# Shaping a helical minibinder for a DUF2564 protein

An aromatic phenylalanine sits amid the helical site on this target, a DUF2564 domain-containing protein from Paenibacillus. Proline and leucine lie beside it, with charged residues around the edges. The binder, 89 residues long, faces it with its second and third helices. All structures here are predicted, and the binding outcomes come from scoring their interfaces, not from measurement.

Target sequence: MSRKDSSMNEQTPLTQAQNSIDKLRHAVSQALSHPTDQSVEQAHTALERAQNAVDTAVLNETGANQQPVEFAQELLGEEMSRLNKLSAD

Starting binder: SIEDELREAKFEYRLRKRAFAELVANHKISPKTIKRFNNFFDEARELLKKIDNADDPKKKEKLIKKLIKRLRVILWFIRQLLERAEEKD

Backbone model:
């Protein structure tokens, strides 16, 4: 397989937030599909990590990356809402 | 070469624009999100203008790399929106 562009090669706060949101989405989807104590706990851990990465990007990204960071923050909020529905039901 | 890289970047720009237009045509995308993508594409178009006007090959190469990074961010958001739209079907 040829060399693939990965988040590890471009380590900016925005890239780190994007990677954390990808992991969060996977973990939330797993918890929604197969809700176990473990899958729910893994989704909450991923949420905490993604929130930290997005907060870091909010603090450290400027200029042209401000709008993408704001958008990523909204996408994280959507995943948080999806996960919270498990605990309300 | 610089010319090959620029040709690839222009192709990626057109591809991302078309992918977003198809997403809007096939799914309900909020006016706020449409405005964000229009801003992203406007910024990419301004980079293309700067690249066309750059005389220094080193400056030109830096601008092309910046454009490629912006197009990758755009692609990431398109993927997020498509995945979420497919989940609601």
């Amino acid at each position: 397989m040829s060399r693939k562009d990965s988040s590890m090669n471009e380590q900016t706060p925005l890239t780190q937030a994007q990677n954390s949101i990808d992991k969060l989405r996977h973990a939330v989807s797993q918890a929604l599909s197969h809700p176990t104590d473990q899958s729910v706990e893994q989704a909450h851990t991923a949420l905490e990590r993604a929130q930290n990465a997005v907060d870091t990007a909010v603090l450290n990204e400027t200029g042209a990356n401000q709008q993408p960071v704001e958008f990523a923050q909204e996408l994280l909020g959507e995943e948080m809402s999806r996960l919270n529905k498990l605990s309300a039901d | 070469s610089i010319e090959d890289e620029l040709r690839e970047a222009k192709f990626e720009y057109r591809l991302r624009k078309r992918a977003f237009a198809e997403l809007v045509a096939n799914h309900k995308i909020s006016p706020k999100t449409i405005k964000r993508f229009n801003n992203f594409f406007d910024e990419a178009r301004e980079l293309l203008k700067k690249i066309d006007n750059a005389d220094d090959p080193k400056k030109k190469e830096k601008l092309i790399k910046k454009l490629i990074k912006r197009l990758r961010v755009i692609l990431w958001f398109i993927r997020q929106l498509l995945e979420r739209a497919e989940e609601k079907d």

Each variant is built on the best design so far and compared with it. Replaced residues always belong to the binder, and the partners they touch belong to the target.

## The rim and the aromatic center

What does N39I/R72E do? Asn39, on helix 2, hydrogen-bonds to the target's Gln67, and Arg72, on helix 3, forms a salt bridge with Glu10.

Prediction: The variant ranks better, and both replacements are kept. Ile39 only grazes Gln67, and Glu72 has no lasting partner. The old polar links appear dispensable, but the contacts do not explain the gain.

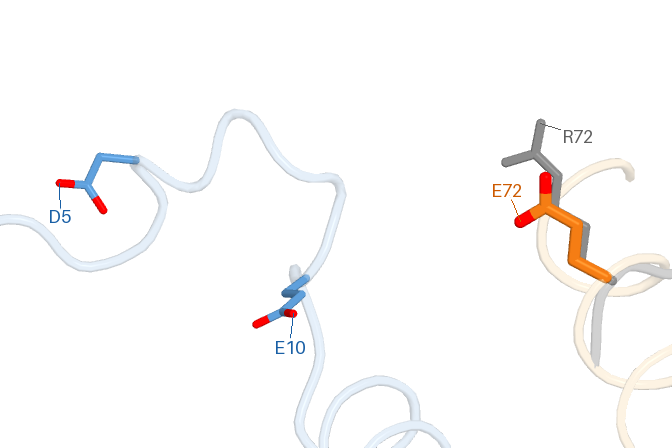
R72E near the target's Asp5 and Glu10, with the old side chain gray, the new one orange and target residues blue. In every panel, a dashed line is a polar contact in that particular model; some don't hold up in repeat predictions, and the text doesn't count them.

How does F77V/Q80N fare? On helix 3, Phe77 lies against the target's Pro68, Phe71 and Leu75, while Gln80 hydrogen-bonds to Asp22 and touches Leu75.

Prediction: It ranks worse. Val77 reaches only Phe71, and Asn80 rests on Phe71 and Leu75 without the Asp22 bond. The binder's Trp76 gains contact with Phe71, but its Phe37 and Phe40 lose theirs. Shortening both neighbors may cost too much in this background.

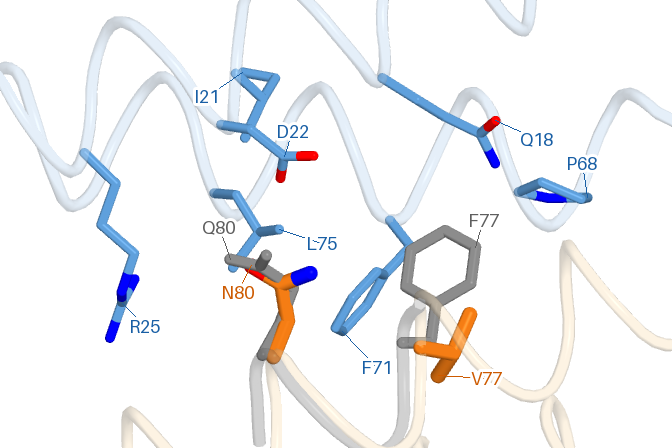
F77V/Q80N with the target's Asp22, Pro68, Phe71 and Leu75.

What about F37Q/E87F? Phe37, on helix 2, leans on the target's Phe71, and Glu87, at the end of helix 3, pairs with Arg25.

Prediction: The variant is far inferior by the score, with no reliable placement on the target. Putting a polar group in the nonpolar center and a ring on the charged rim could each be to blame.

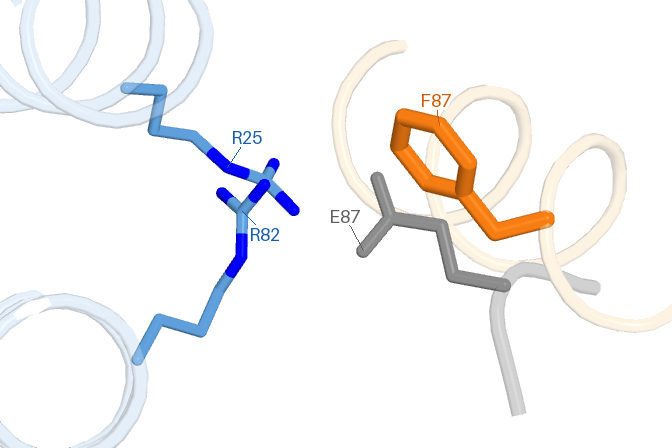
E87F beside the target's Arg25 and Arg82.

What follows from K69R/R70Y on helix 3? Lys69 has no regular partner. Arg70 lies against the target's loop residue Ala64, hydrogen-bonding to its backbone and to Asn65.

Prediction: The ranking is about the same, and the pair is not adopted. Arg69 stays unengaged, while Tyr70 covers Ala64 and Pro68. Ring packing may make up for the lost hydrogen bonds.

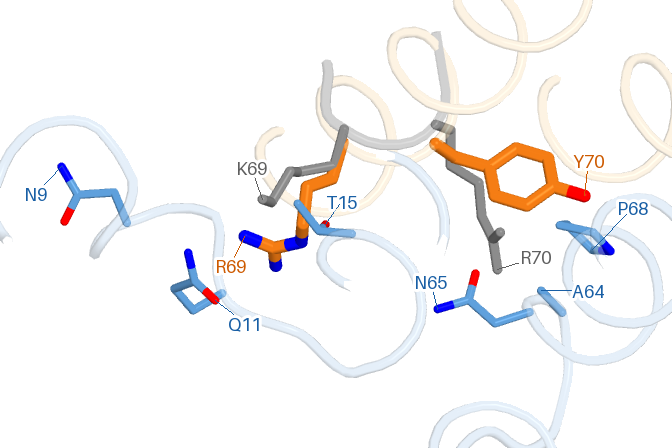
K69R/R70Y near the target's Ala64, Asn65 and Pro68.

And F40I/R70Q? Phe40, on helix 2, spans the target's Gln67, Pro68 and Phe71, while Arg70 holds Ala64 and Asn65.

Prediction: This variant is predicted to bind worse. Ile40 retains only Gln67, and Gln70 just brushes Ala64. Unlike tyrosine, glutamine offers little packing in return for the lost bonds, so coverage probably thins at both positions.

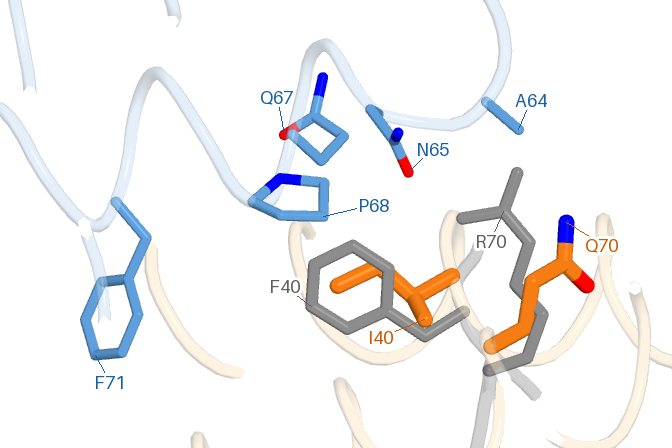
F40I/R70Q with the target's Ala64, Asn65, Gln67, Pro68 and Phe71.

What happens with F77Y/E87W? Phe77 sits on the target's Pro68, Phe71 and Leu75, and Glu87 bridges to Arg25.

Prediction: The pair is computed to be highly unfavorable, and no dependable complex emerges. Tyrosine's hydroxyl may be hard to bury among nonpolar groups, and tryptophan may suit the charged rim poorly.

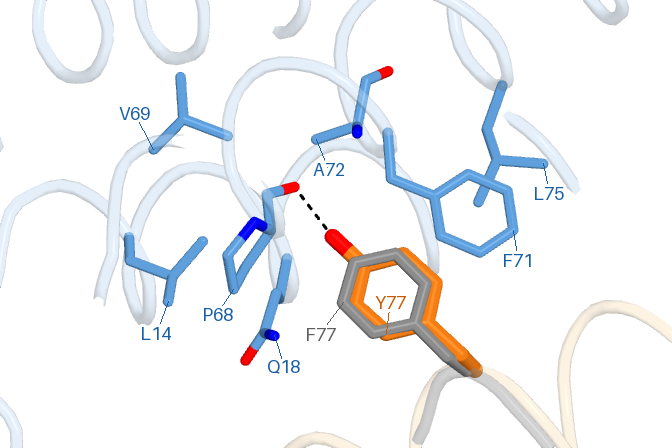
F77Y among the target's Pro68, Phe71, Ala72 and Leu75.

## Charged partners and the Gln67 flank

How does F37R/R84A compare? Phe37 contacts the target's Phe71. Arg84, on helix 3, touches Leu75 and forms salt bridges with Glu78 and Glu79, though it lies near the like-charged Arg25.

Prediction: It ranks far worse, and its position on the target is uncertain. Alanine cannot reach the glutamates, and Arg37 brings charge to a nonpolar spot; either could account for the drop.

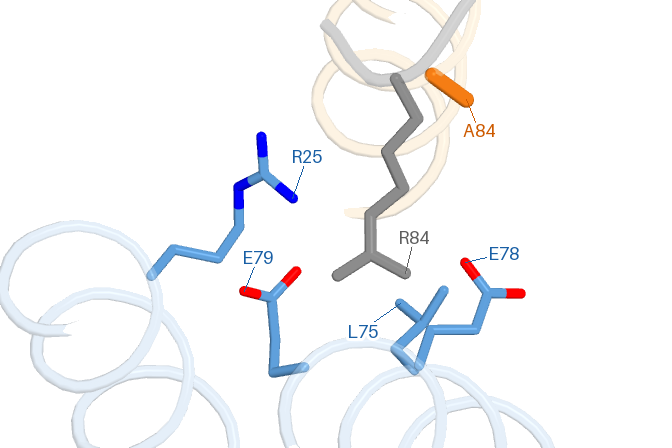
R84A, laid onto the earlier design's pose, with the target's Arg25, Leu75, Glu78 and Glu79.

What comes of K32N/E83Q? Lys32, on helix 2, pairs with the target's Glu74, and Glu83, on helix 3, with Arg25.

Prediction: The result is inferior by the score. Asn32 finds no lasting partner, and Gln83 holds Arg25 by a neutral hydrogen bond. Giving up both salt bridges with no added packing is a plausible cause.

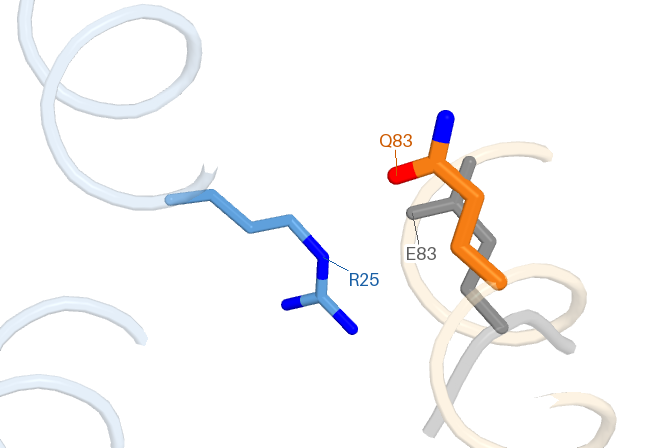
E83Q next to the target's Arg25.

What does I39H/F40K bring? Ile39 grazes the target's Gln67, and Phe40 covers Gln67, Pro68 and Phe71.

Prediction: Binding is predicted to be much worse, with no trustworthy arrangement of the complex. Lysine's charge would be a poor match for the proline and phenylalanine rings, although histidine's share cannot be separated out.

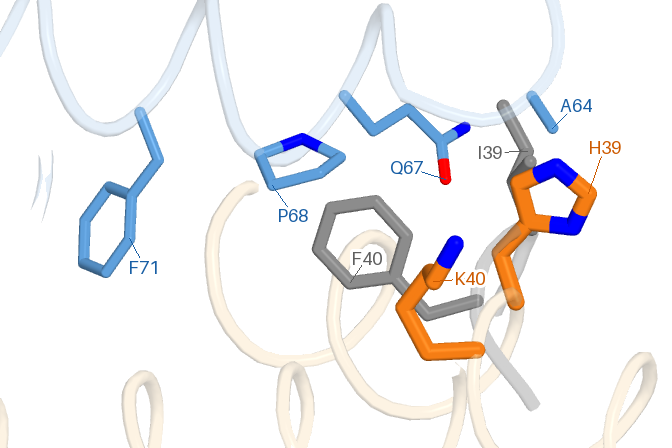
I39H/F40K near the target's Gln67, Pro68 and Phe71.

How about E43Y/E83Y? Glu43, on helix 2, lightly touches the target's Ala64, and Glu83 bridges to Arg25.

Prediction: The variant ranks far worse. The tyrosines settle against Ala64 and Arg25, respectively, but the binder's Arg70 stops packing against Ala64 and its Glu87 loses the Arg25 bridge. The bulky rings may displace more useful contacts than they add.

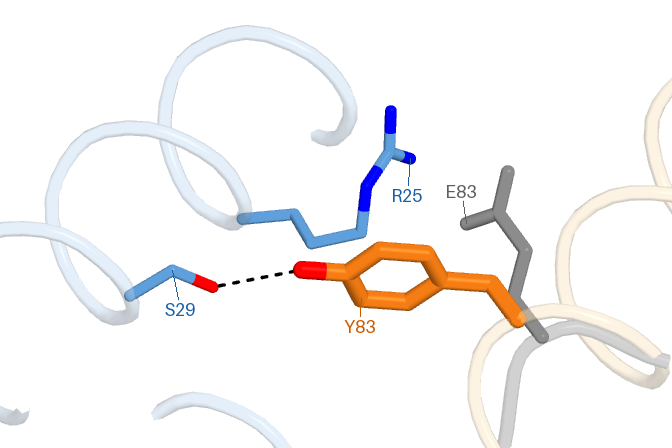
E83Y beside the target's Arg25 and Ser29.

## The patch around Phe71

What is the effect of I39A/F77L? Ile39 makes slight contact with the target's Gln67, and Phe77 meets Pro68, Phe71 and Leu75.

Prediction: These replacements are computed to be unfavorable. Ala39 makes no sustained contact, and Leu77 touches only Phe71. Packing may shrink here without compensation elsewhere.

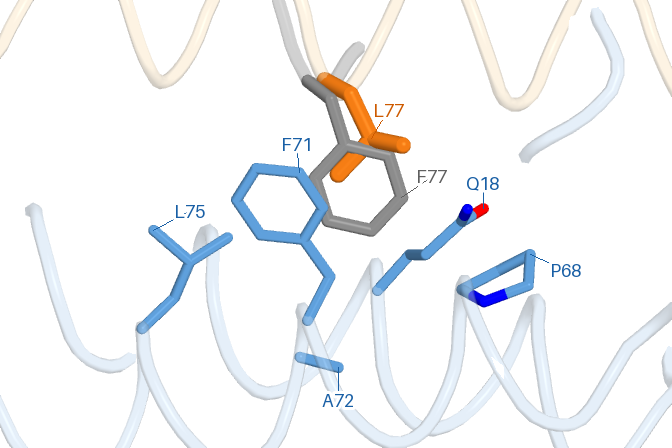
F77L with the target's Pro68, Phe71 and Leu75.

Where does L15E/F77V land? Leu15, on helix 1, has no regular contact with the target, while Phe77 again starts against Pro68, Phe71 and Leu75.

Prediction: It is superior by the score and becomes the best design so far. Glu15 stays off the interface, and Val77 touches only Phe71. Helix 2 trades contacts: Phe37 and Phe40 leave the target's Phe71, Arg36 and Ile39 engage Gln67, and Glu43 meets Ala64. That shift may help. Since F77V ranks worse alongside Q80N, its value seems to depend on the surrounding sequence.

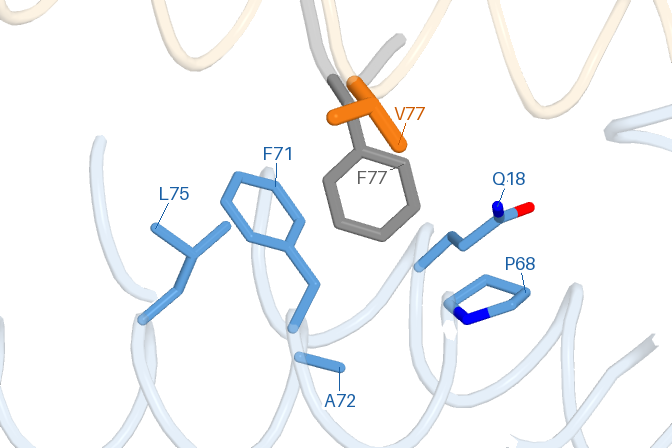
F77V with the target's Pro68, Phe71 and Leu75.

## The end of helix 3 and Arg25

What does F40M/E87R yield? Phe40 now rests on the target's Gln67 and Pro68, and Glu87 pairs with Arg25.

Prediction: The score is essentially unchanged, so neither replacement is retained. Met40 touches only Gln67. Arg87 bridges to Glu79 and lies along Arg82, near the positive charges of Arg82 and Arg25, while the binder's Arg84 loses Glu79 and Leu75. Gains and losses may cancel.

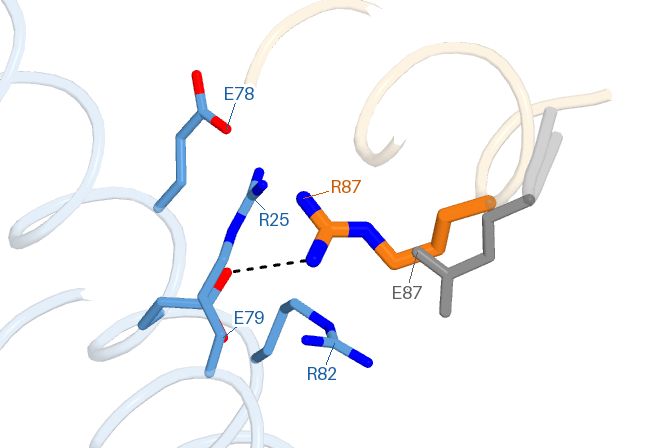
E87R among the target's Arg25, Glu78, Glu79 and Arg82.

And R16N/E87R? Arg16, on helix 1, has no lasting target partner, and Glu87 still pairs with Arg25.

Prediction: This variant is predicted to bind better and is carried forward. Asn16 remains unengaged, and Arg87 again finds Glu79 and Arg82. The binder's Phe37 returns to Phe71 and its Gln80 bonds to Arg25, though its Lys32 loses Glu74. Keeping Phe40 may let a benefit of Arg87 show, or Asn16 may act indirectly.

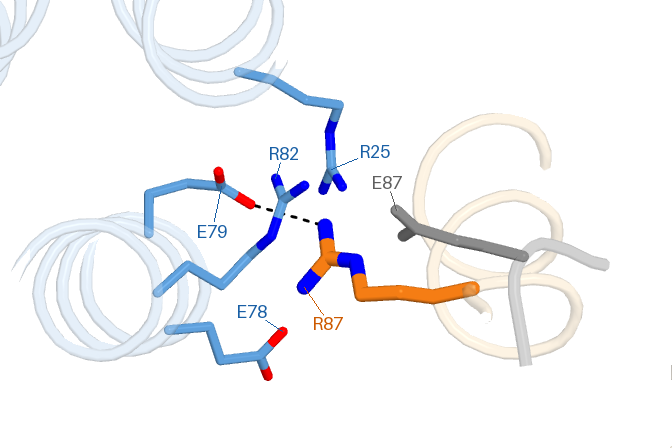
E87R with the target's Arg25, Glu79 and Arg82.

How does E83I/R87M perform? Glu83 now simply lies against the target's Arg25. Arg87 bridges to Glu79 and touches Arg82.

Prediction: It is far inferior by the score, and the binder cannot be placed with confidence. Every variant with an uncharged, hydrophobic residue at 87 shares this fate, suggesting that the rim prefers charge there, though each carries a second replacement.

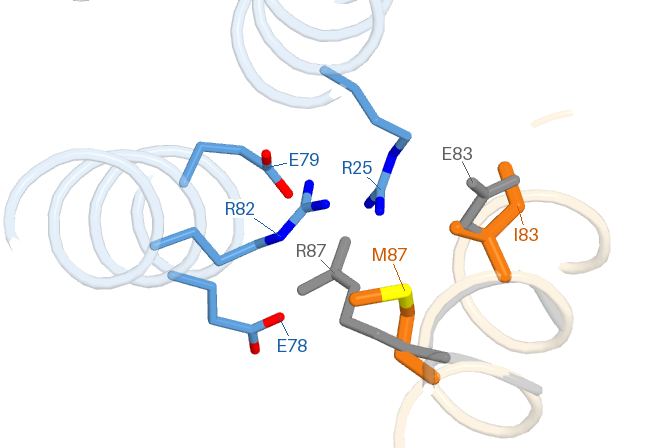
E83I/R87M, laid onto the earlier design's pose, with the target's Arg25, Glu79 and Arg82.

What about Q80N/E83I? Gln80 hydrogen-bonds to the target's Asp22 and Arg25 and touches Phe71 and Leu75. Glu83 rests on Arg25.

Prediction: The pair ranks better and is adopted. Asn80 keeps these contacts except Asp22, and Ile83 lies against Arg25, plausibly along its nonpolar stem. The binder's Arg84 gains a bridge to Glu74, and its Arg87 is no longer close to Arg25, which may ease repulsion. Both replacements also occur in poorer variants, so context evidently matters.

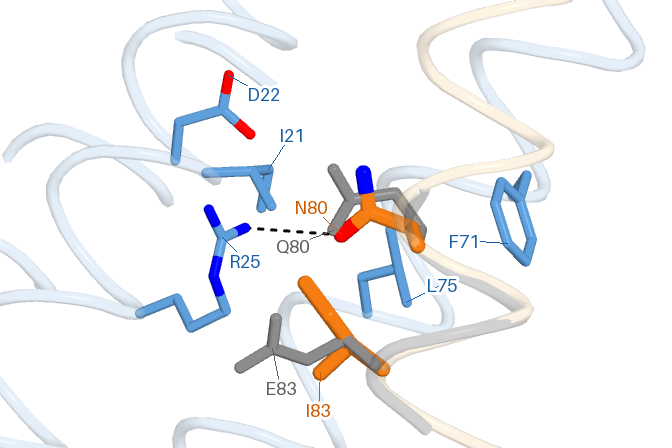
Q80N/E83I with the target's Asp22, Arg25, Phe71 and Leu75.

## Nonpolar contacts across both helices

What does F37W/V73I change? Phe37 touches the target's Phe71, and Val73, on helix 3, touches Pro68.

Prediction: The variant ranks about level and is not kept. Trp37 spreads over Gln67, Pro68 and Phe71, and Ile73 adds Leu14. There seems to be room for larger nonpolar groups, but the extra contact brings no clear reward.

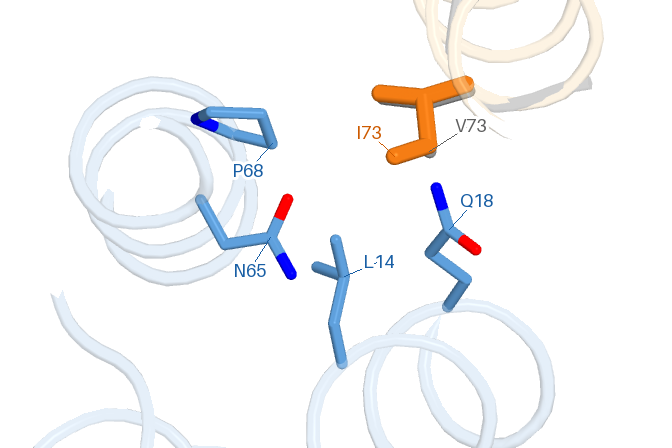
V73I near the target's Leu14, Gln18, Asn65 and Pro68.

How does L81N/I83Q turn out? On helix 3, Leu81 lies against the target's Phe71 and Ile83 against Arg25.

Prediction: It is computed to be strongly unfavorable. Asn81 still meets Phe71, and Gln83 adds a hydrogen bond to Arg25, but the binder's Phe37 leaves Phe71 and its Arg70 stops packing against Ala64. An amide is probably a poor substitute for leucine beside an aromatic ring.

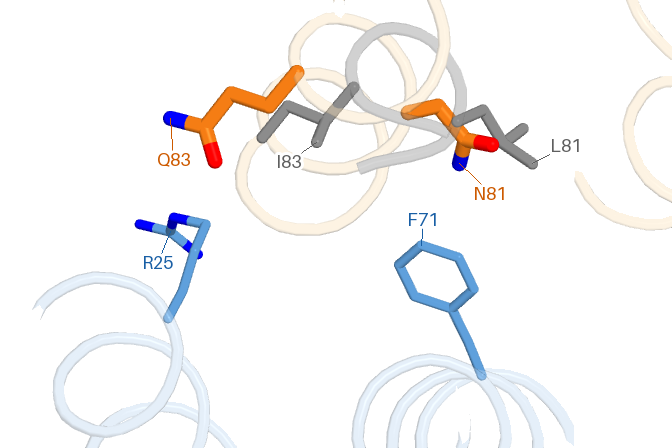
L81N/I83Q with the target's Arg25 and Phe71.

What results from F40I/E72V? Phe40 covers the target's Gln67 and Pro68, while the binder's Glu72 has no regular partner.

Prediction: Predicted binding is far worse. Neither new residue makes lasting contact, although the binder's Val73 reaches Leu14. Both variants with Ile40 rank lower, hinting that this short, branched side chain lacks the reach the position needs.

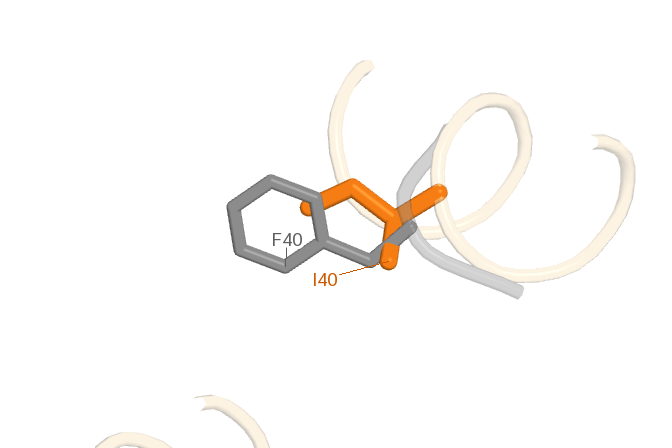
F40I, with the old binder laid onto the new pose and no target residue close enough to draw.

## The assembled interface

The best design overall combines N39I/R72E, L15E/F77V, R16N/E87R and Q80N/E83I. It ranks far better than the start, and its interface is predicted with confidence.

Final binder: SIEDELREAKFEYRENKRAFAELVANHKISPKTIKRFNIFFDEARELLKKIDNADDPKKKEKLIKKLIKRLEVILWVIRNLLIRAERKD

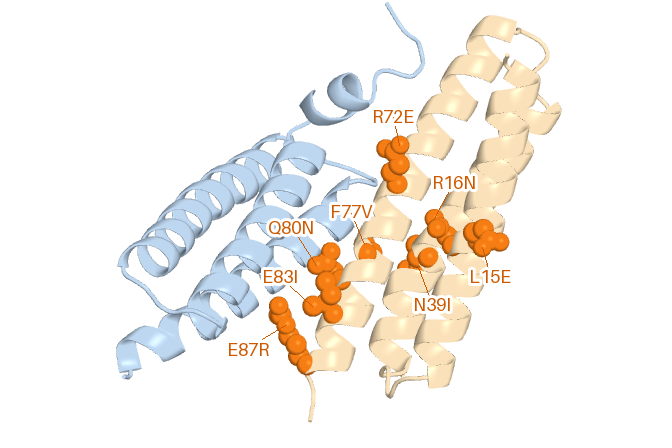
The final complex, with the target pale blue, the binder pale orange and side chains that differ from the start as orange spheres.

## What this target asks of a binder

The predictions favor nonpolar cover for the target's Phe71, supplied by the binder's Phe37, Trp76, Val77 and Leu81. Tryptophan is tolerated at 37. Trp76, never replaced, also spans the target's Gln18, Ile21, Ala72 and Leu75 and hydrogen-bonds to Asp22. Toward the target's Gln67 and Pro68, they favor phenylalanine at binder position 40, perhaps methionine, with valine or isoleucine at 73. Arginine or tyrosine at 70 suits the Ala64 loop.

At the charged end, the favored combination sets the binder's Asn80 and Ile83 against the target's Arg25, Arg84 against Glu74 and Glu78, and Arg87 against Glu79.

The predictions argue against polar or charged residues at 37 and 81, lysine or isoleucine at 40, tyrosine at 77 or 83, alanine at 84 and hydrophobic residues at 87. All replacements come in pairs, so these preferences are inferences, and Val77, Asn80 and Ile83 are favored only in the right company.